# Side chain by side chain against a bacterial FHA domain

The target is a bacterial FHA domain-containing protein.

Target sequence: MAICQCAVCSRYYDDTRFAVCPYCNAQGNAMADEMKTEAYGDAVRSEEKTIGLYFQEQDFDPVTGWLVCVSGTVRGRSFELHMNRNFIGRDRMMDIAITDDPRLCRQKHLSVTYDRRSDHFYIKNENGSVFVNNSPVQKAMELKENDTIRFGSGCYVFVPYCKQERGWQADENR

Starting minibinder sequence: QNLEKQLEIVRATIKKLDQFYQIVKKRMFEIYNEAKKGGASSEYIDLLLEAFDDFDEIYEEQRRELRREKRQLEREISRLSQ

Computed backbone of the complex, before any changes:
């Protein structure tokens, strides 16, 4: 009898009814680390862990990776990925705004999430079509270093800064 | 007036927003628990969780806007201090 929050899409679901996120089917990431999935309904532990969305301290907002455009309208540009969910679209209010790509949805075409708890990146199609290594993204999936991503009119390569041998995982590591 | 004062205000605003969010989310989870314990239908529970999702979306959008403003101020201050 508990509530869980997906590490990829941040939606809530009842873990007595669903083994994984029913919205994005995040395999192993939301449910693979039991330390990240505390029983929200039973207890907020005295450790003062953040309930709901997880964020780094506001004075420390490091880059976690990049998308590098290798073809299309903005070929040669790179875009920074920060902690948690990064929404991509044409609108200036997106985390990554590519305003001159007419095939990109205005708001929330896709998202790329860095989950600090698993130290993994995930990509999710939101309102638009997304392909990773020429396969359509139907729900959330994990991004791997050098994956090729197509959305809008462009093709992008994923380059992580945060990976097993380096990152911003804990204060004592930085 | 000055950029450093503006930055301090933005930082304080983010902190207050985060505190408000945590208080409201704690109460939302308490409401969920009472509804489950009281035998609420799965349809009612789904409506509650949709409301929680909507609240998170609003909070995330507001926080993202403030975070963008913070980064802009930090870059400007850094540029002027060179």
């Amino acid at each position: 009898m508990a509530i869980c929050q997906c590490a990829v899409c941040s939606r809530y679901y009842d873990d007595t009814r669903f083994a994984v996120c029913p919205y994005c089917n995040a395999q192993g990431n939301a449910m693979a680390d039991e330390m990240k999935t505390e029983a929200y309904g039973d207890a907020v532990r005295s450790e003062e862990k953040t309930i709901g969305l997880y964020f780094q301290e506001q004075d420390f907002d490091p880059v976690t990776g990049w998308l590098v455009c290798v073809s299309g309208t903005v070929r040669g540009r790179s875009f920074e990925l920060h902690m948690n969910r990064n929404f991509i679209g044409r609108d200036r209010m997106m985390d990554i705004a590519i305003t001159d790509d007419p095939r990109l949805c205005r708001q929330k075409h896709l998202s790329v999430t860095y989950d600090r708890r698993s130290d993994h990146f995930y990509i999710k199609n939101e309102n638009g079509s997304v392909f990773v290594n020429n396969s359509p993204v139907q729900k959330a999936m994990e991004l791997k270093e050098n994956d090729t991503i197509r959305f809008g009119s462009g093709c992008y390569v994923f380059v992580p800064y945060c990976k097993q041998e380096r990152g911003w995982q804990a204060d004592e590591n930085r | 007036q000055n950029l450093e004062k503006q930055l301090e205000i933005v930082r304080a605003t983010i902190k207050k927003l985060d505190q408000f969010y945590q208080i409201v989310k704690k109460r939302m989870f308490e409401i969920y628990n009472e509804a489950k314990k009281g035998g609420a239908s799965s349809e009612y529970i789904d409506l509650l969780l949709e409301a929680f999702d909507d609240f998170d979306e609003i909070y995330e959008e507001q926080r993202r806007e403030l975070r963008r403003e913070k980064r802009q101020l930090e870059r400007e201050i850094s540029r002027l201090s060179q």

All structures and binding outcomes here come from computational prediction, and none has been measured in an experiment.

## Along both binder helices

The first step changes the binder by N33V/Y59I/R67N, and predicted binding suffers. In the starting design, binder R67 forms a salt bridge with target D61, which a neutral asparagine cannot reproduce, while binder N33 and Y59 have no lasting hold on the target. The variant cannot be placed reliably, so the damage can't be traced to any one change.

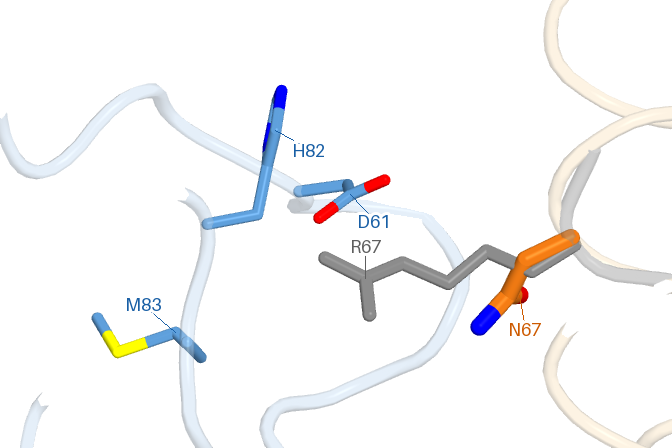
R67N laid onto the earlier pose, with the old side chain gray, the new one orange, and target D61, H82 and M83 blue. Throughout, dashed lines are the polar contacts of just the one model drawn; some don't hold up in repeat predictions, and the text doesn't count them.

With K25Y, the binder is predicted to bind less well than the starting design. The lysine, on the binder's first helix, hydrogen bonds to target Y12. With tyrosine there, no trustworthy complex emerges. A stiff, bulky ring may be a poor substitute for a flexible polar chain in this spot.

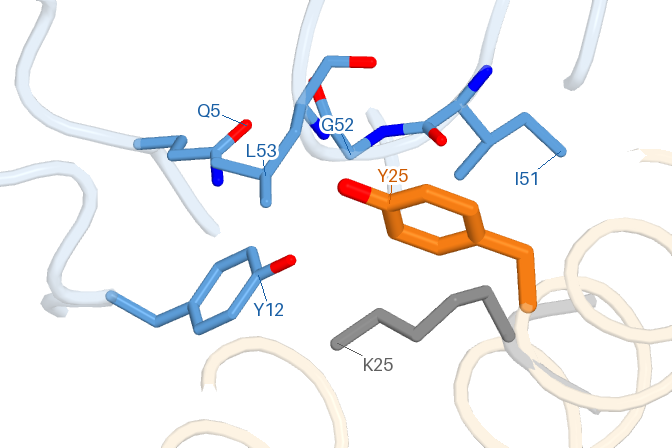
K25Y laid onto the earlier pose, beside target Q5, Y12 and I51 to L53.

Next we model K25R/D53N/R68L, which appears to strengthen binding. Binder R25 keeps the hydrogen bond to target Y12. On the second helix, N53 retains the aspartate's bond to the Y12 backbone and now also rests against that residue, while L68 takes over the arginine's contact with target M93.

The pose shifts, bringing binder E57 into a salt bridge with target R11 and costing a few contacts, including binder R67's bridge to target D61. The gain belongs to the three changes as a set, and all are carried forward.

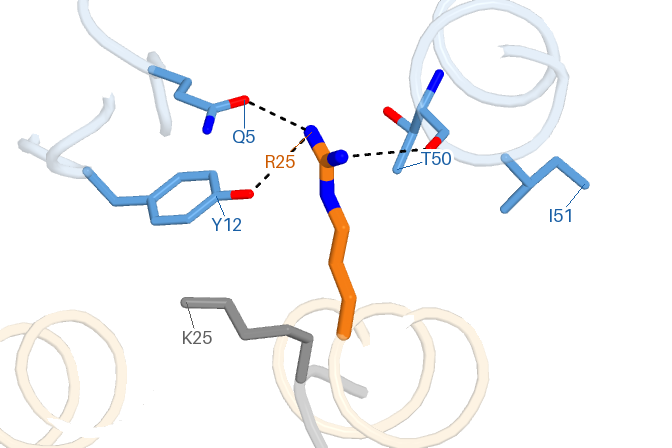
K25R with target Q5, Y12, T50 and I51.

## Around the target's S10 to R17 stretch

The binder now takes S42L, and the prediction is tighter binding. Serine, early in the second helix, only grazes target R17, whereas leucine settles against it. Arginine has a hydrocarbon stem beneath its charged tip, which plausibly gives leucine a surface to cover. Binder K15 loses touch with target Q58, but L42 joins the best design so far.

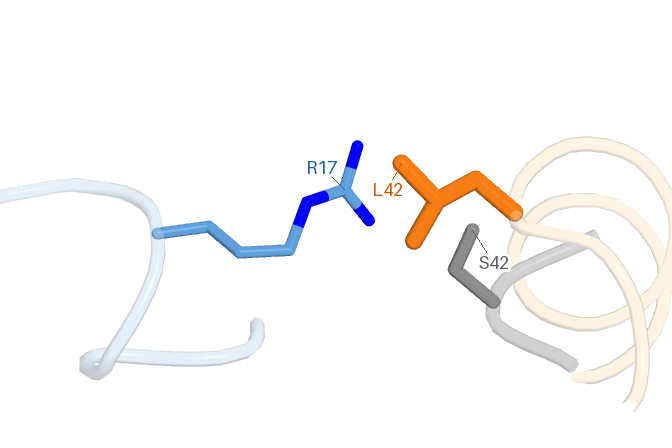
S42L next to target R17.

After K36Y/E60F, modeled binding falls below that of the best design so far. Binder K36 had a salt bridge with target D14, and tyrosine finds no regular partner. Binder E60 gives up a hydrogen bond to target S10 and a salt bridge with target R85, leaving the new phenylalanine against target Y54. Binder Y21, Y32 and F52 also lose contacts around target Y12 and D14. Either change could be responsible, and the pair is dropped.

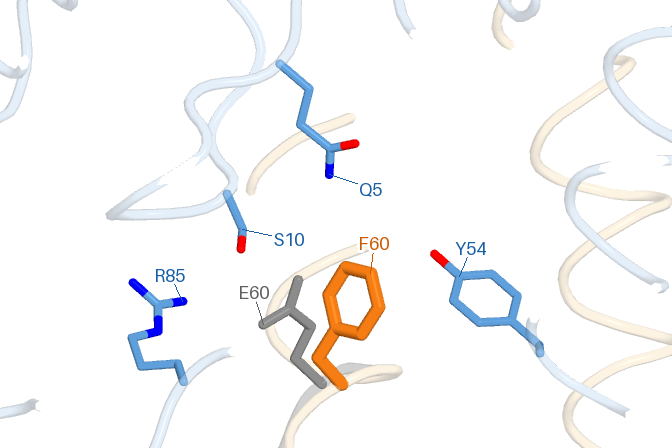
E60F among target Q5, S10, Y54 and R85.

Modeling L49F/D56T/E60F suggests stronger binding. Binder L49 only brushed target I3 and D14, but the larger phenylalanine spreads across I3, Y12, Y13 and D14. Binder T56 lies against target Y12, as the aspartate did. F60 again forfeits the glutamate's polar bonds and this time rests on target S10, while binder E57 picks up the bridge to target R85. Binder R71 loses its bridge to target D61.

The better-filled patch under F49 is an appealing explanation, though it isn't tested alone. All three changes stay. Since E60F can be part of an improvement, K36Y becomes the likelier culprit in the previous step.

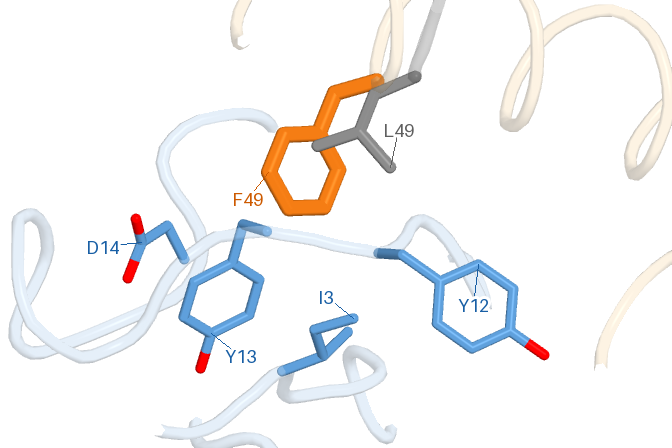
L49F with target I3, Y12, Y13 and D14.

## The far end of the second helix

The binder is changed by L68S, and weaker binding is predicted. Leucine lies against target M93, which the short, polar serine hardly reaches. The pose moves, and a new hydrogen bond from binder N53 to target Y23 isn't enough to compensate. Both arginine and leucine have made this methionine contact, suggesting that it takes a good length of hydrocarbon. L68 stays.

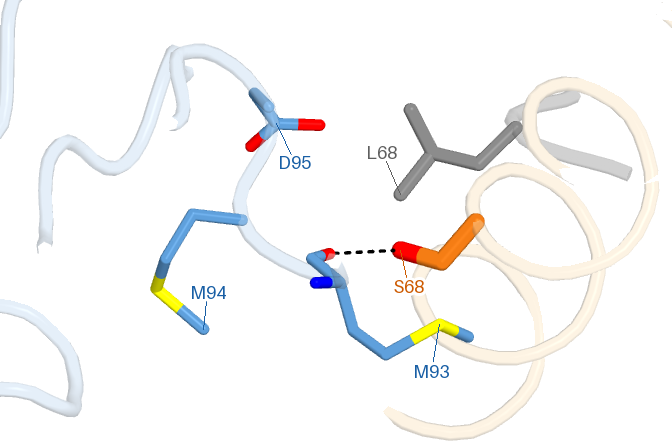
L68S near target M93, M94 and D95.

Predicted binding with K70Y is poorer than for the best design so far. The lysine donates a hydrogen bond to the backbone of target Q58, and tyrosine makes no persistent contact in its place. As the binder shifts, it gains contacts with target Y23, M93 and D95, but its Y21 and R25 each lose an interaction with target Y12. The cost may therefore lie partly far from the change, which is not kept.

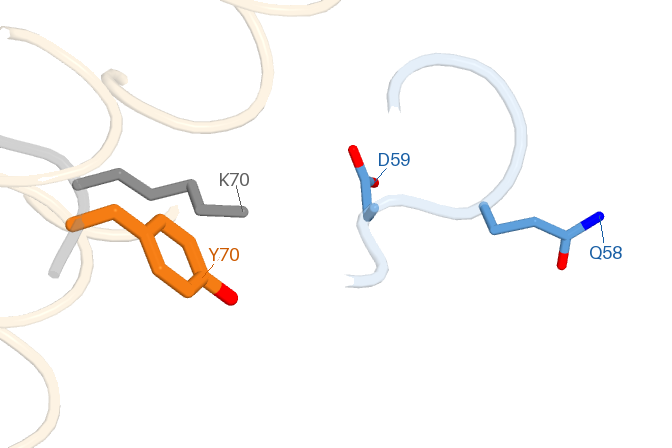
K70Y beside target Q58 and D59.

The next model carries N53T/R64M, which appears to weaken binding severely. Binder N53 had nestled against target R11 and Y12 and bonded to the Y12 backbone. Binder R64 had bonded to the backbone of target M93 and leaned on D95. Threonine is branched and has less reach than asparagine, and methionine lacks arginine's hydrogen bond donors, so two anchors may fail together. With no dependable pose for the variant, their shares remain unknown.

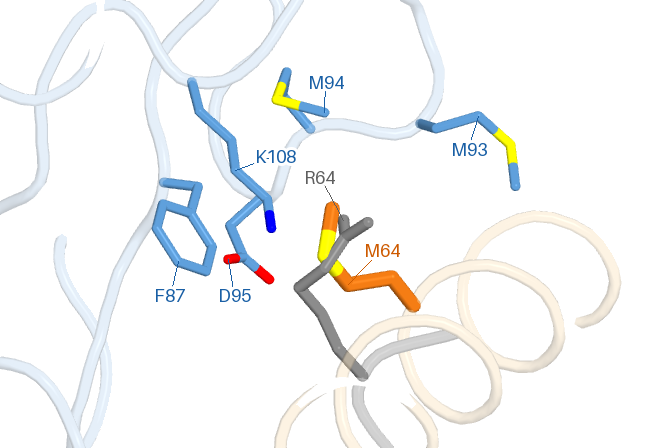
R64M with target F87, M93, M94, D95 and K108.

## Charged partners across the interface

Changing the binder by I14R/E57D brings a predicted gain in binding. Binder I14 only skimmed target Q58, and the arginine has no consistent partner. The shorter acid at binder position 57 switches its salt bridge from target R85 to target R11.

Elsewhere, binder N53 bonds to target Y23, binder R64 pairs with target D95, and binder R67 trades a bridge to target D61 for a bond to the M83 backbone. The benefit may come from this wider settling of polar contacts. Both changes are carried forward.

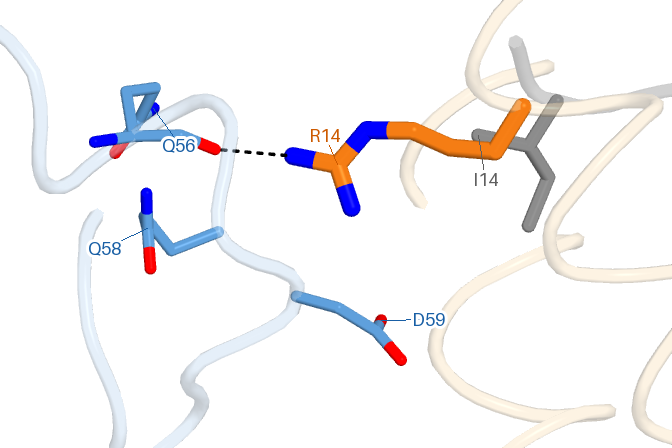
I14R near target Q56, Q58 and D59.

With R11V/N33Q/F49Y, computed binding trails the best design so far. The binder's own R11 forms a salt bridge with target D59, and valine loses both the charge and most of the contact. Binder Q33 touches target M35, where the asparagine touched M1. Binder Y49 still covers target Y12 to D14 but lets go of I3, perhaps because its hydroxyl suits that greasy neighbor poorly. Binder Y32 also loses its bond to target D14. Any of these could matter, and the set is discarded.

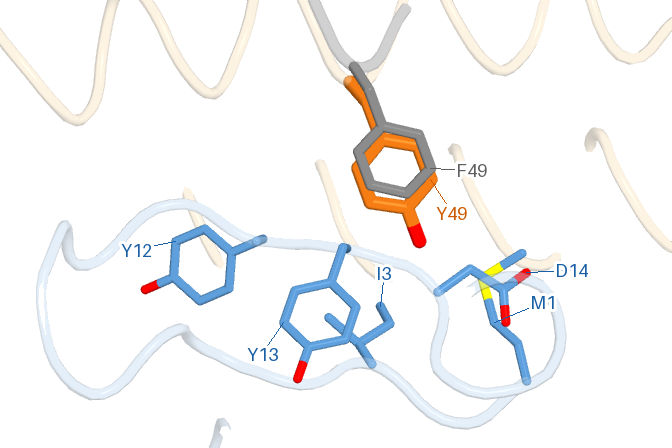
F49Y with target M1, I3, Y12, Y13 and D14.

We then model K70R, which appears to leave binding about where it was. In the current pose the lysine only just reaches target D59 and D61, while arginine lies against D61 and forms a salt bridge. Binder R71 already pairs with that aspartate, which may be why another partner adds little. K70 remains.

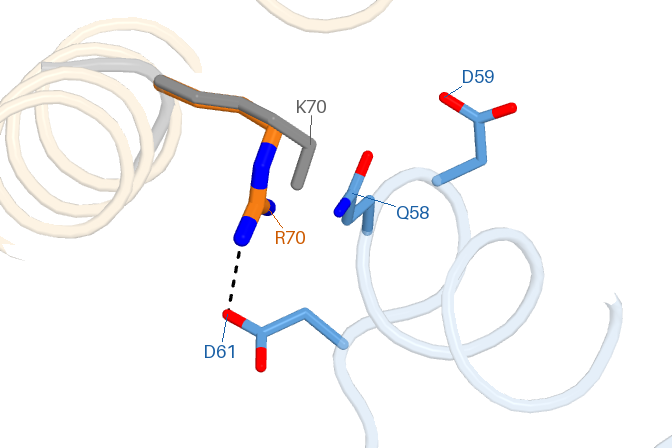
K70R with target Q58, D59 and D61.

The binder receives R64L/R67E/L68Y, and predicted binding drops sharply. Binder R64 and R67 both formed salt bridges with target D95. R64 also lay against target F87, and R67 bonded to the backbone of target M83 and R85. The changes remove both positive charges, introduce an acid near target D61 and D95, and put a bulky ring where L68 met target M93. A charge mismatch is a reasonable guess, but the variant yields no credible pose to check it against.

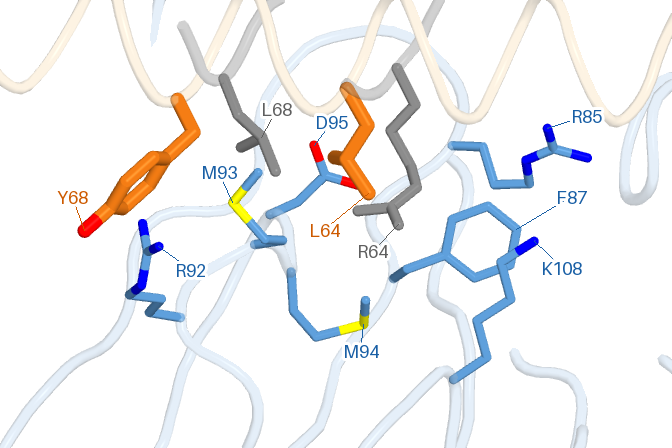
R64L and L68Y amid target R85, F87, R92 to D95 and K108.

## Target Y12 and the flanking contacts

After R11K/F52V/R71D, predicted binding is far below that of the best design so far. Binder K11 preserves the bridge to target D59, and V52 still touches target Y12. Binder D71, however, loses the arginine's bridge to target D61 and its contact with H82. Nearby, binder R64 slips off target D95 and R67 loses both backbone bonds. Repulsion between binder D71 and target D61 could be unsettling this end, although the smaller V52 may contribute too. None of the three is kept.

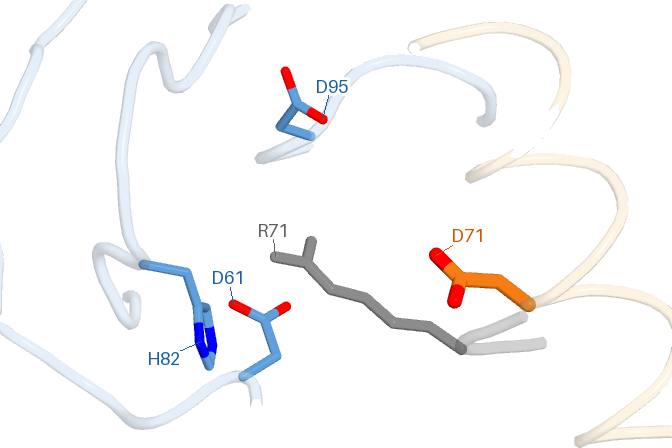
R71D near target D61, H82 and D95.

In the model, E30D/F52L/E61D makes no real difference to binding. Binder position 30 stays clear of the target with either acid, and leucine maintains the phenylalanine's contact with target Y12. Shortening binder E61 breaks its bridge to target K108, while binder R14 gains one with target E57. These effects may be small or may cancel, and the best design so far stands.

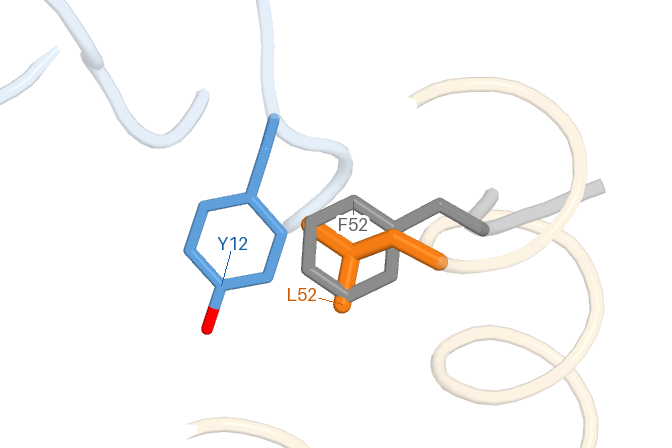
F52L beside target Y12.

Changing the binder by R25E/E30A/F52L has no net effect on predicted binding. Despite the reversed charge, binder E25 lies along target Y12 and hydrogen bonds to it just as arginine did. A30 makes no lasting contact, and L52 again meets Y12. Binder T56 gains a contact with target S10, while Y32 loses its bond to target D14. Position 25 seems to need a flexible polar chain more than a particular charge. These changes are not adopted.

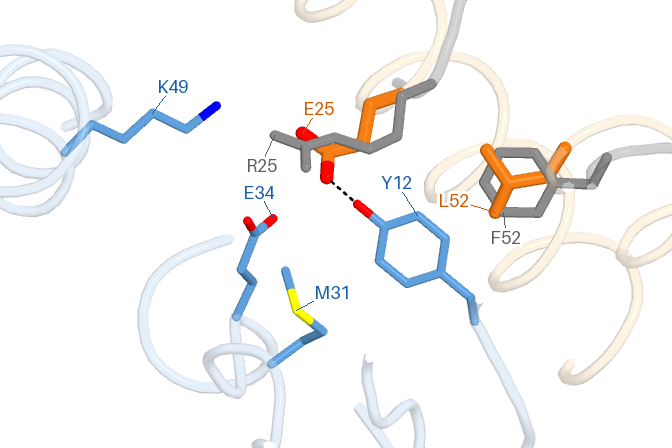
R25E and F52L with target Y12, M31, E34 and K49.

## The whole interface

The best design overall carries I14R/K25R/S42L/L49F/D53N/D56T/E57D/E60F/R68L. It is predicted to bind far better than the starting design, with a confidently modeled interface.

Final sequence: QNLEKQLEIVRATRKKLDQFYQIVRKRMFEIYNEAKKGGASLEYIDLLFEAFNDFTDIYFEQRRELRLEKRQLEREISRLSQ

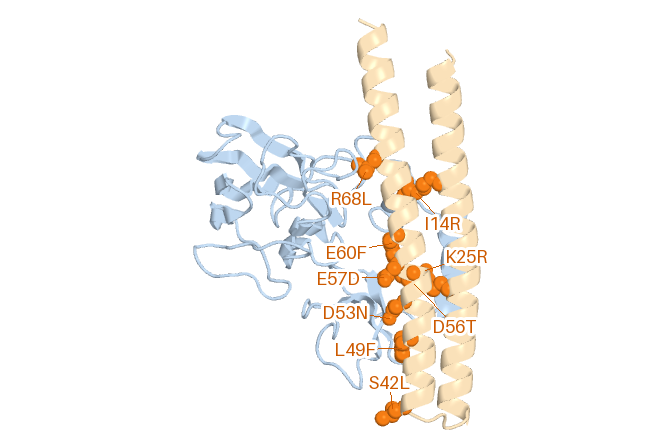
The final complex, with the target pale blue, the binder pale orange and side chains that differ from the start as orange spheres.

The predictions favor a binder that surrounds target Y12 and covers neighboring I3. Binder F29, Y32 and F49 supply rings there, and position 52 accepts phenylalanine or leucine. Hydrogen bonds to Y12 come from binder Y21, a flexible polar residue at 25, and N53, which reaches the backbone. Leucines at binder positions 42 and 68 suit target R17 and M93.

Around that center, the favored design matches charges. Binder R11 and K36 meet target D59 and D14, and binder D46 and D57 meet target R17 and R11. Binder arginines 64, 67 and 71 face target D95, D61 and nearby backbone, although their importance is inferred from steps with several changes.

The models argue against tyrosine at binder positions 25 and 70, serine at 68, and combinations that strip positive charge from that arginine cluster, especially by putting acids in its place.